# An antibody Fv against an RyR domain-containing protein

The starting design is an antibody Fv set against a largely helical surface of an RyR domain-containing protein from Actinomycetes.

Target: MSGLTSVEIARVCHEANRALQVLEGDPAPSPAWDDAPHWQRASAVDGVRQAQAGATPAQLHEAWCEFKRAEGWTFGPVKDADARTHPCLIPYADLPQSQREKDAVFAAIVAALS

Starting design: VH: EVKLLESGGGLVQPGGSQKLSCAASGFIFDIGIMSWVRQAPGKGLEWIGEIIHESVGINYTPSLKDKFIISRDNAKNTLYLQMSKVRSEDTALYYCARRIIPMLLYWGQGTTLTVSS VL: DIVMTQAAFSNPVTLGTSASISCRSSKSTDDDEDDVIDYWYLQKPGQSPQLLIYQESEKFSGVPDRFSSSGSGTDFTLRISRVEAEDVGVYYCAQTDVFPITFGGGTKLEIK

Predicted complex (target, then binder):
Amino acid sequence: MSGLTSVEIARVCHEANRALQVLEGDPAPSPAWDDAPHWQRASAVDGVRQAQAGATPAQLHEAWCEFKRAEGWTFGPVKDADARTHPCLIPYADLPQSQREKDAVFAAIVAALS
Amino acid sequence: EVKLLESGGGLVQPGGSQKLSCAASGFIFDIGIMSWVRQAPGKGLEWIGEIIHESVGINYTPSLKDKFIISRDNAKNTLYLQMSKVRSEDTALYYCARRIIPMLLYWGQGTTLTVSS
Amino acid sequence: DIVMTQAAFSNPVTLGTSASISCRSSKSTDDDEDDVIDYWYLQKPGQSPQLLIYQESEKFSGVPDRFSSSGSGTDFTLRISRVEAEDVGVYYCAQTDVFPITFGGGTKLEIK
Repeated sequence: MSGLTSVEIARVCHEANRALQVLEGDPAPSPAWDDAPHWQRASAVDGVRQAQAGATPAQLHEAWCEFKRAEGWTFGPVKDADARTHPCLIPYADLPQSQREKDAVFAAIVAALS
Repeated sequence: EVKLLESGGGLVQPGGSQKLSCAASGFIFDIGIMSWVRQAPGKGLEWIGEIIHESVGINYTPSLKDKFIISRDNAKNTLYLQMSKVRSEDTALYYCARRIIPMLLYWGQGTTLTVSS
Repeated sequence: DIVMTQAAFSNPVTLGTSASISCRSSKSTDDDEDDVIDYWYLQKPGQSPQLLIYQESEKFSGVPDRFSSSGSGTDFTLRISRVEAEDVGVYYCAQTDVFPITFGGGTKLEIK
């Protein structure tokens, strides 16, 4: 077997995103992969599998929005888990540059390691 | 609003074939992970398998692999389950489900397949 | 395959009292360095299954606060405080870490 598994690729993507969060001064970066809750690791693995099957960053974003809306989340300018509002519940094209850059890094890693 | 509607059930004789369909709307179907789950009368839930794309990402419960073929037509937003050589134990309510994150979040109402002579 | 084991029936409960439903996996659904992973579904009479609890006792939107889960290793418990008539149905535990995805046999909650 010469390729990496979806889990191994997801781990790289997760750690790259964590590094970007630190560089941007995020006050609450994601935990390290081994400390991340199962849902977060499973979500990353599914994202890798979908990207490998041809999903674009915009399609992945819309799938994420679908889940959040099903959980009762709506748009709000500040992430607030108590109110279930999130600033990224907007069209992909309207996302801040920094968020689209993180999505581009994710896609590049998946393409390189697949 | 996500909607999943199964069809194609009914009465089939042992040894026969049947193809079930699931019409989907309210989400981006092309990349959606779709599953089939069945429930025999008075029994629990049994995962049959899933499919990520029309030609890749197909996984089955091993004991069912030779009997069932999961496929999808993304242009028609439709998931399929082709069954062959059906037996009485294949009598069940067959659910279409969408997997988001690691869980089966959205379920259809199911379509009943009855296998009897 | 990971086998998820549940008793077919809970002890019948009086409305307003607590119920517990147990589930056991044949293997840990995760490595020994991670949190307990359990997924719980409710199938009300005549309805499709619906998600109640996903990973680490997180409740899905609209699930009442009286539902909770706990567990470690291979043993998981769903708890329902102050059982209501609408809670009647069959409760399934499930795992999705290892294919094939497997469900427990279901535990029917009965009201006396």

Nothing here has been made or tested; structures and outcomes alike are computed. HC and LC mark the binder's heavy and light chains, and numbering is sequential along each chain.

In CDR-H3, HC Arg98 and Arg99 form salt bridges with target Glu66 and Asp46, while the following hydrophobic residues cover target Ala42, Ser43 and Phe67. The light chain reaches target His38, Trp39, Arg49 and Glu71. Each mutation is made on, and judged against, the best so far: the working design.

## CDR-H3 and its neighbouring loops

HC Ile101 rests against target Ser43. Is HC I101Y affinity-enhancing, affinity-reducing or neutral?

Prediction: affinity-reducing. No reliable pose emerges, perhaps because the ring needs more room than isoleucine does.

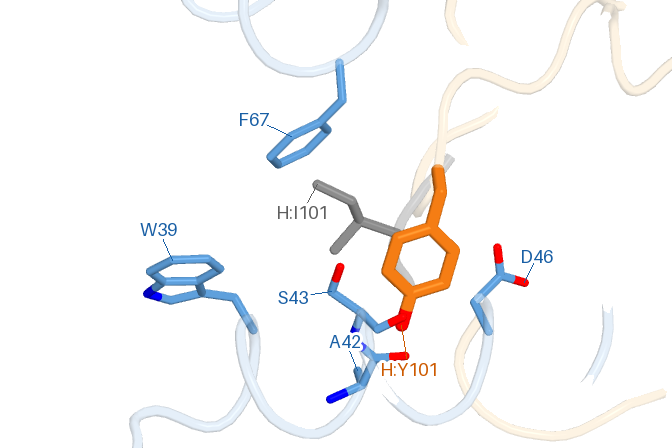
HC I101Y, with the old side chain gray, the new one orange, and target residues including Ser43 and Phe67 blue. These views use one predicted model apiece and draw its polar contacts as dashes; a bond that most other predictions lack is treated as absent in the text.

Consider LC D35L, at an aspartate with no stable target contact. Does it raise, lower or preserve binding?

Prediction: it preserves binding. Leucine finds no partner either, although LC Asp97 gains packing against target His38. The mutation is not kept.

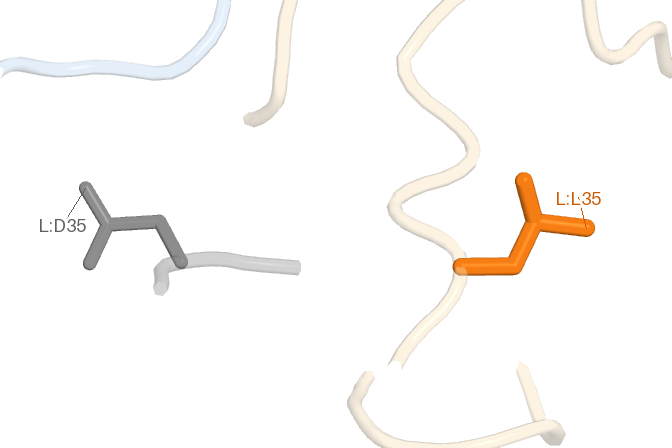
LC D35L, with the old binder laid onto the new pose and no target residue near enough to draw.

HC Arg98 pairs with target Glu66, and LC Glu56 grazes target Pro37 and His38. Is HC R98H/LC E56V a better binder than the working design?

Prediction: no, they are on par. His98 hydrogen-bonds to and packs against Glu66, plausibly compensating for the salt bridge, while Val56 makes no lasting contact. As the pose shifts, HC Arg99 gains a hydrogen bond to target Gln50 and HC Ile101 leaves target Ser43. Neither mutation is kept.

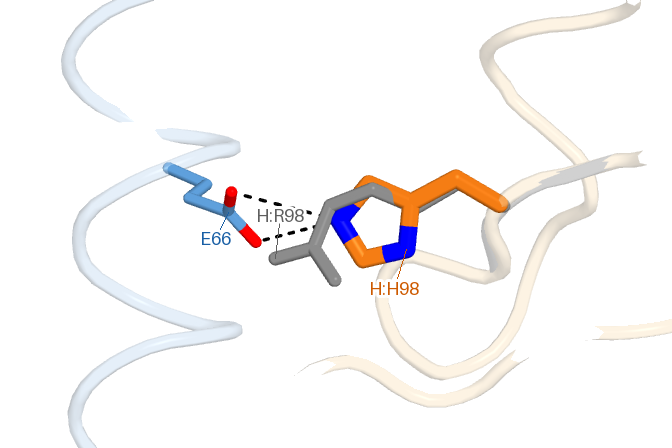
HC R98H beside target Glu66, with the old binder laid onto the new pose.

HC Val56 brushes target Ala53, and HC Ile100 lies against target Phe67. Which binds more tightly, HC V56I/I100V or the working design?

Prediction: the working design. The variant's placement is uncertain. Shortening residue 100 may weaken its hydrophobic contact, but either mutation could be responsible.

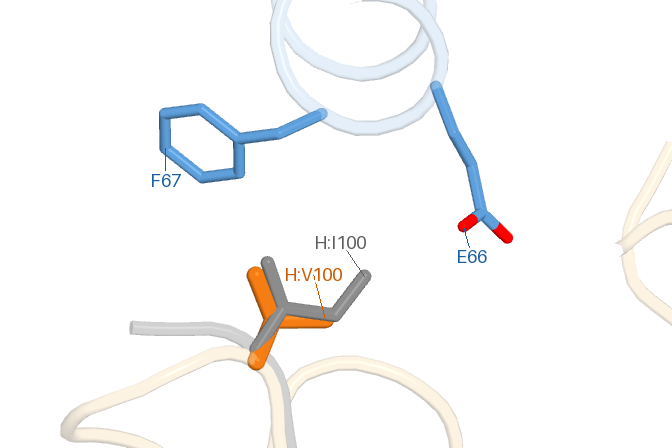
HC I100V near target Glu66 and Phe67, laid onto the earlier pose.

## The light-chain face

LC Tyr54, a framework residue, hydrogen-bonds to target Glu71. Does LC Y54G make the binder stickier?

Prediction: no, less sticky, with no dependable pose. Glycine removes both hydroxyl and ring, probably leaving a gap where the hydrogen bond was.

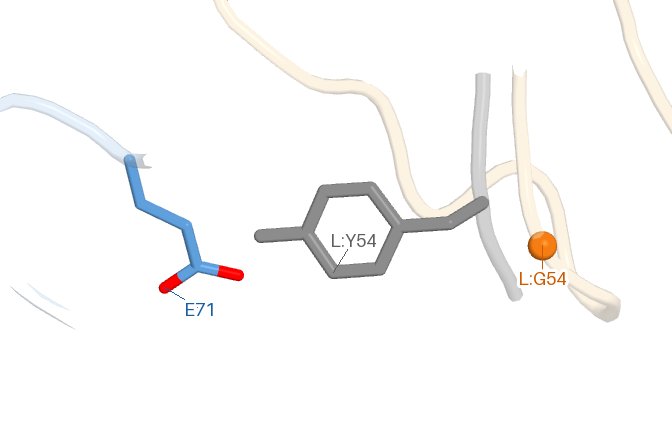
LC Y54G beside target Glu71.

LC Glu33 has no regular partner on the target. Would you class LC E33R as enhancing, reducing or neutral for affinity?

Prediction: neutral. Arg33 hydrogen-bonds to the backbone of target Asp34 and lies against target Arg41, where like-charge repulsion may cancel the gain. Glutamate stays.

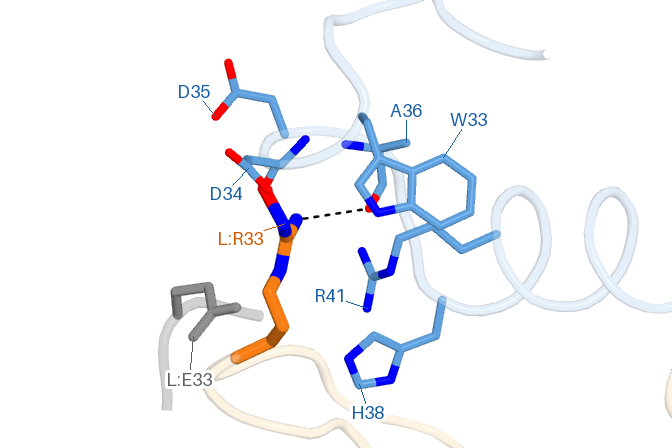
LC E33R with target residues including Asp34 and Arg41.

Consider LC F99W, where phenylalanine leans on target Arg49. Does binding rise, fall or hold?

Prediction: it falls, and no clear pose is found. Both rings can stack on arginine, so tryptophan's extra bulk is a plausible cause.

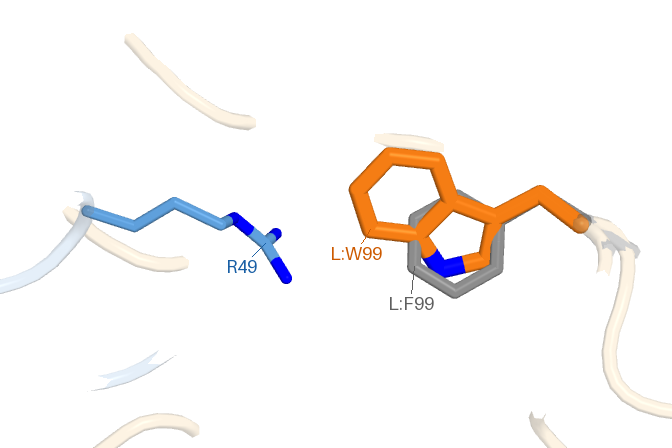
LC F99W beside target Arg49, laid onto the earlier pose.

HC Ile31 sits against target Gln59, while LC Tyr54 bonds to target Glu71. Is HC I31Q/LC Y54S the better binder?

Prediction: no, a poorer one, without a trustworthy pose. Serine's hydroxyl may not reach as far as tyrosine's, though losing Ile31 could also matter.

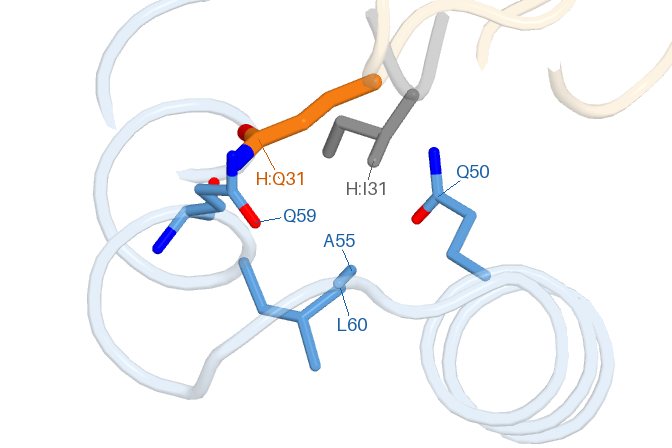
HC I31Q near target Ala55 and Gln59, laid onto the earlier pose.

LC Phe60 packs against target Glu71. Compare LC F60D with the working design: which holds the target more tightly?

Prediction: the working design. The variant cannot be placed with confidence. Trading a ring for a negative charge beside glutamate likely costs packing and adds repulsion.

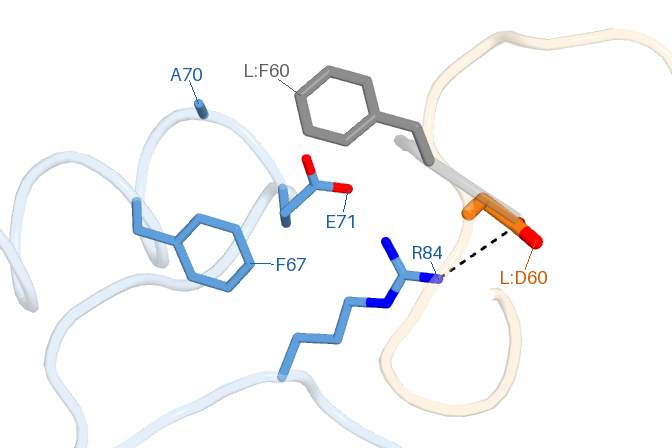
LC F60D with target Phe67, Ala70, Glu71 and Arg84.

## The Phe67 patch and the first CDRs

The working design is still the starting one. HC Met103 touches target Phe67, and LC Asp32 has no stable contact. Does HC M103T/LC D32P make it stickier?

Prediction: yes, stickier, and both mutations carry forward. Neither new residue engages the target steadily, but HC His53 and Val56 now pack against target Ala53. The effect may be indirect, through loop shape, and cannot be assigned to either mutation.

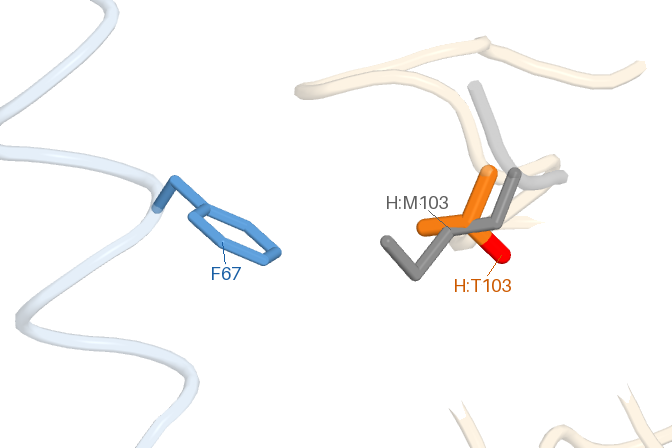
HC M103T beside target Phe67.

HC Ile33 lies against target Asp46 and Gln50, while LC Pro32 lacks a steady partner. Is HC I33S/LC P32R affinity-enhancing, affinity-reducing or neutral?

Prediction: affinity-enhancing, and this becomes the working design. Ser33 hydrogen-bonds to Gln50, and Arg32 to the backbone of target Asp34, Asp35 and Ala36, despite nearby target Arg41. The pose shifts, bringing HC Ile31 from target Ala55 to Glu62 and Ala63, and LC Asp30 onto target His38. Target Arg49 loses its salt bridge with HC Glu50 but also its like-charged neighbour, HC Arg99. The new hydrogen bonds plausibly suit these polar surfaces, though each mutation's share is unknown.

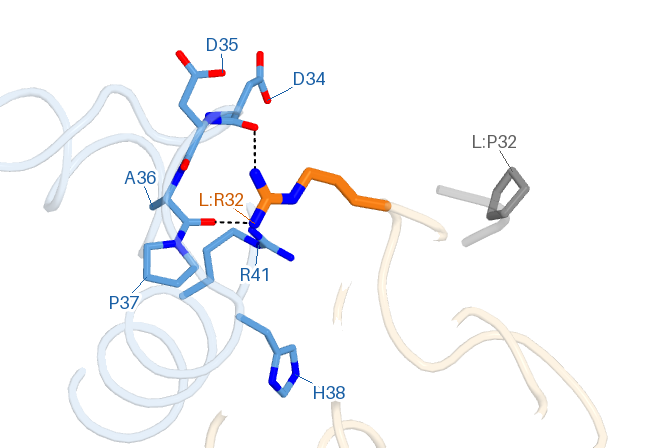
LC P32R near target Asp34, Asp35, Ala36 and Arg41, with the old binder laid onto the new pose.

HC Ile100 contacts target Glu66 and Phe67; LC Tyr54 lies against target Phe67 and Glu71, hydrogen-bonding to the latter. Does HC I100F/LC Y54K raise, lower or preserve binding?

Prediction: it lowers binding sharply, leaving no reliable pose. Phenylalanine may crowd the helix, but the loss also fits the earlier designs lacking Tyr54.

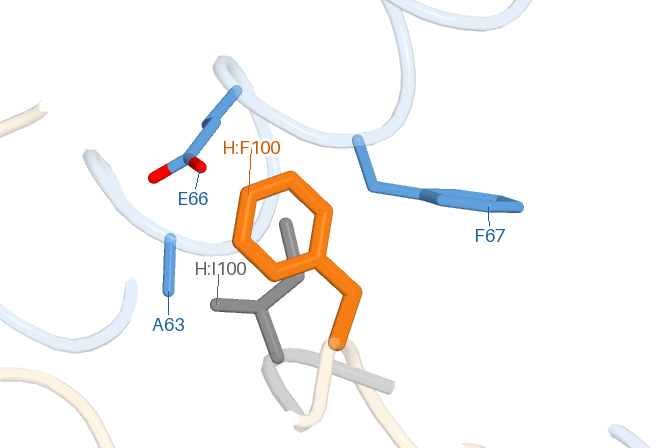
HC I100F near target Ala63, Glu66 and Phe67, laid onto the earlier pose.

Take that same isoleucine, against target Glu66 and Phe67, on its own. Is HC I100L a better binder than the working design?

Prediction: yes, far better, and it is kept. Leucine touches the same residues, but HC Asp30 gains a hydrogen bond to target Gln59, and HC Ile31 moves from target Glu62 and Ala63 to Gly54 and Ala55. Leucine matches isoleucine in size but branches farther from the backbone, which may let the heavy chain seat better.

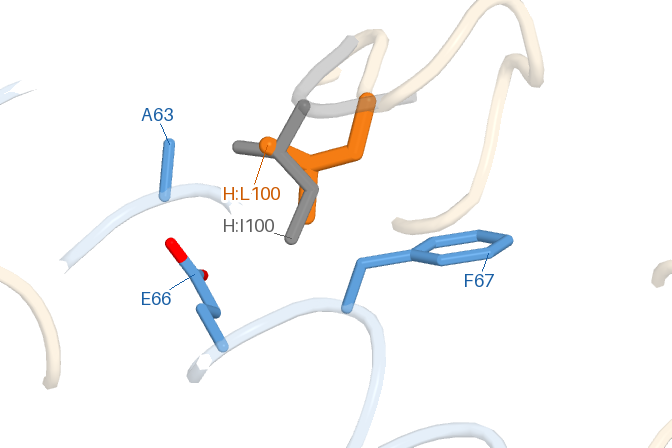
HC I100L with target Ala63, Glu66 and Phe67.

## CDR-H2 and the rest of CDR-H3

HC Glu54 has no lasting contact, and HC Pro102 rests on target Ala42. Which binds more tightly, HC E54N/P102F or the working design?

Prediction: the working design. Asn54 packs against target Ala53 and bonds to its backbone, while Phe102 spans target Ala42, Val45 and Arg49. However, CDR-H1 rearranges: HC Asp30 now bonds to target Gln59 through backbone, and HC Ile31 trades target Gly54 and Ala55 for Gln50. That reseating may outweigh the added contacts.

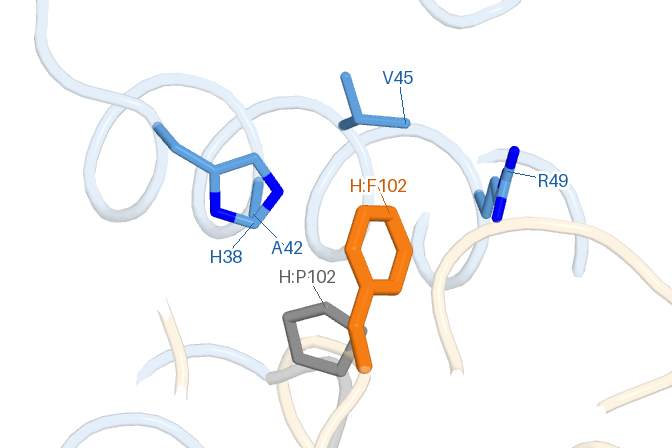
HC P102F with target His38, Ala42, Val45 and Arg49.

HC P102F/LC T29N replaces the same proline on target Ala42, plus a threonine with no steady contact. Is this binder stickier?

Prediction: no, less sticky. Phe102 reaches target Ala42 and Val45, and Asn29 finds no partner. CDR-H1 picks up other contacts, but HC Asp30 loses its bond to target Gln59, and HC Arg99 its salt bridge with target Asp46. P102F is the common suspect in both designs, perhaps through bulk or lost loop rigidity, though it is never tried alone.

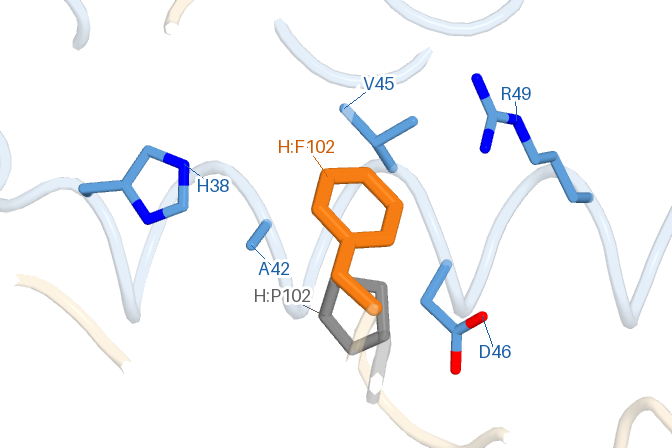
HC P102F with target residues including Ala42, Val45 and Asp46.

HC Tyr106 only skims target Glu66 and Ala70. Would you class HC Y106G as enhancing, reducing or neutral?

Prediction: strongly affinity-reducing. Glycine makes no stable contact, and the CDR-H1 contacts gained with Leu100 revert. So light a touch hardly explains so large a loss; tyrosine may support a loop shape that flexible glycine cannot.

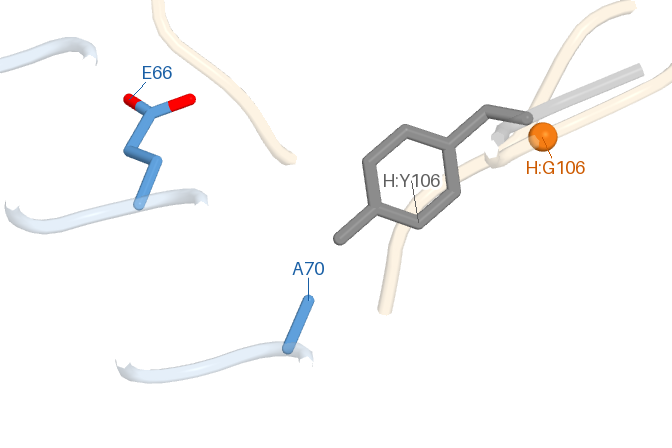
HC Y106G with target Glu66 and Ala70.

HC Gly57 grazes target Ala53, and HC Thr103 brushes target Phe67. Does HC G57L/T103D raise, lower or preserve binding?

Prediction: it lowers binding greatly. Leu57 packs against target Gln52 and Ala53, Asp103 has no steady partner, and the same CDR-H1 contacts disappear. Added bulk may displace the heavy chain, or aspartate may sit poorly near an acidic helix.

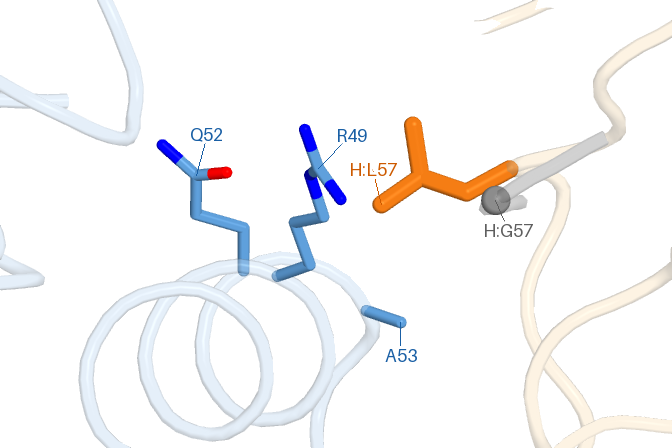
HC G57L with target Arg49, Gln52 and Ala53.

## The whole interface

The best design carries HC I33S/I100L/M103T and LC D32R, the last reached by way of proline. It is predicted to bind far better than the start, with a confidently modelled interface.

Final design: VH: EVKLLESGGGLVQPGGSQKLSCAASGFIFDIGSMSWVRQAPGKGLEWIGEIIHESVGINYTPSLKDKFIISRDNAKNTLYLQMSKVRSEDTALYYCARRLIPTLLYWGQGTTLTVSS VL: DIVMTQAAFSNPVTLGTSASISCRSSKSTDDREDDVIDYWYLQKPGQSPQLLIYQESEKFSGVPDRFSSSGSGTDFTLRISRVEAEDVGVYYCAQTDVFPITFGGGTKLEIK

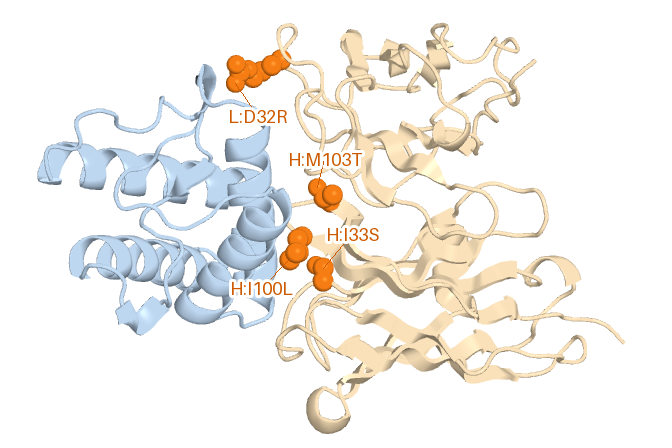
The final complex, with the target pale blue, the binder pale orange and side chains that differ from the start as orange spheres.

So what does this target want? Around target Glu66, Phe67 and Glu71, the predictions favor leucine at HC 100 and the aromatic rings of LC Tyr54, LC Phe60 and HC Tyr106. HC Arg99 pairs with target Asp46, while HC 98 appears to accept either arginine or histidine opposite target Glu66.

They also favor a small hydrogen-bonding residue at HC 33 for target Gln50, together with arginine at LC 32 for the backbone around target Ala36. Threonine at HC 103 likewise has support only as part of a pair. The seating of HC Asp30 and Ile31 near target Gln59 and Gly54 accompanies the strongest predicted binding.

The predictions argue against larger rings at HC 101, LC 99 and probably HC 102, against an acid facing target Glu71, and against stripping away either tyrosine. Extra contacts alone do not ensure better predicted binding, especially when they disturb those already in place.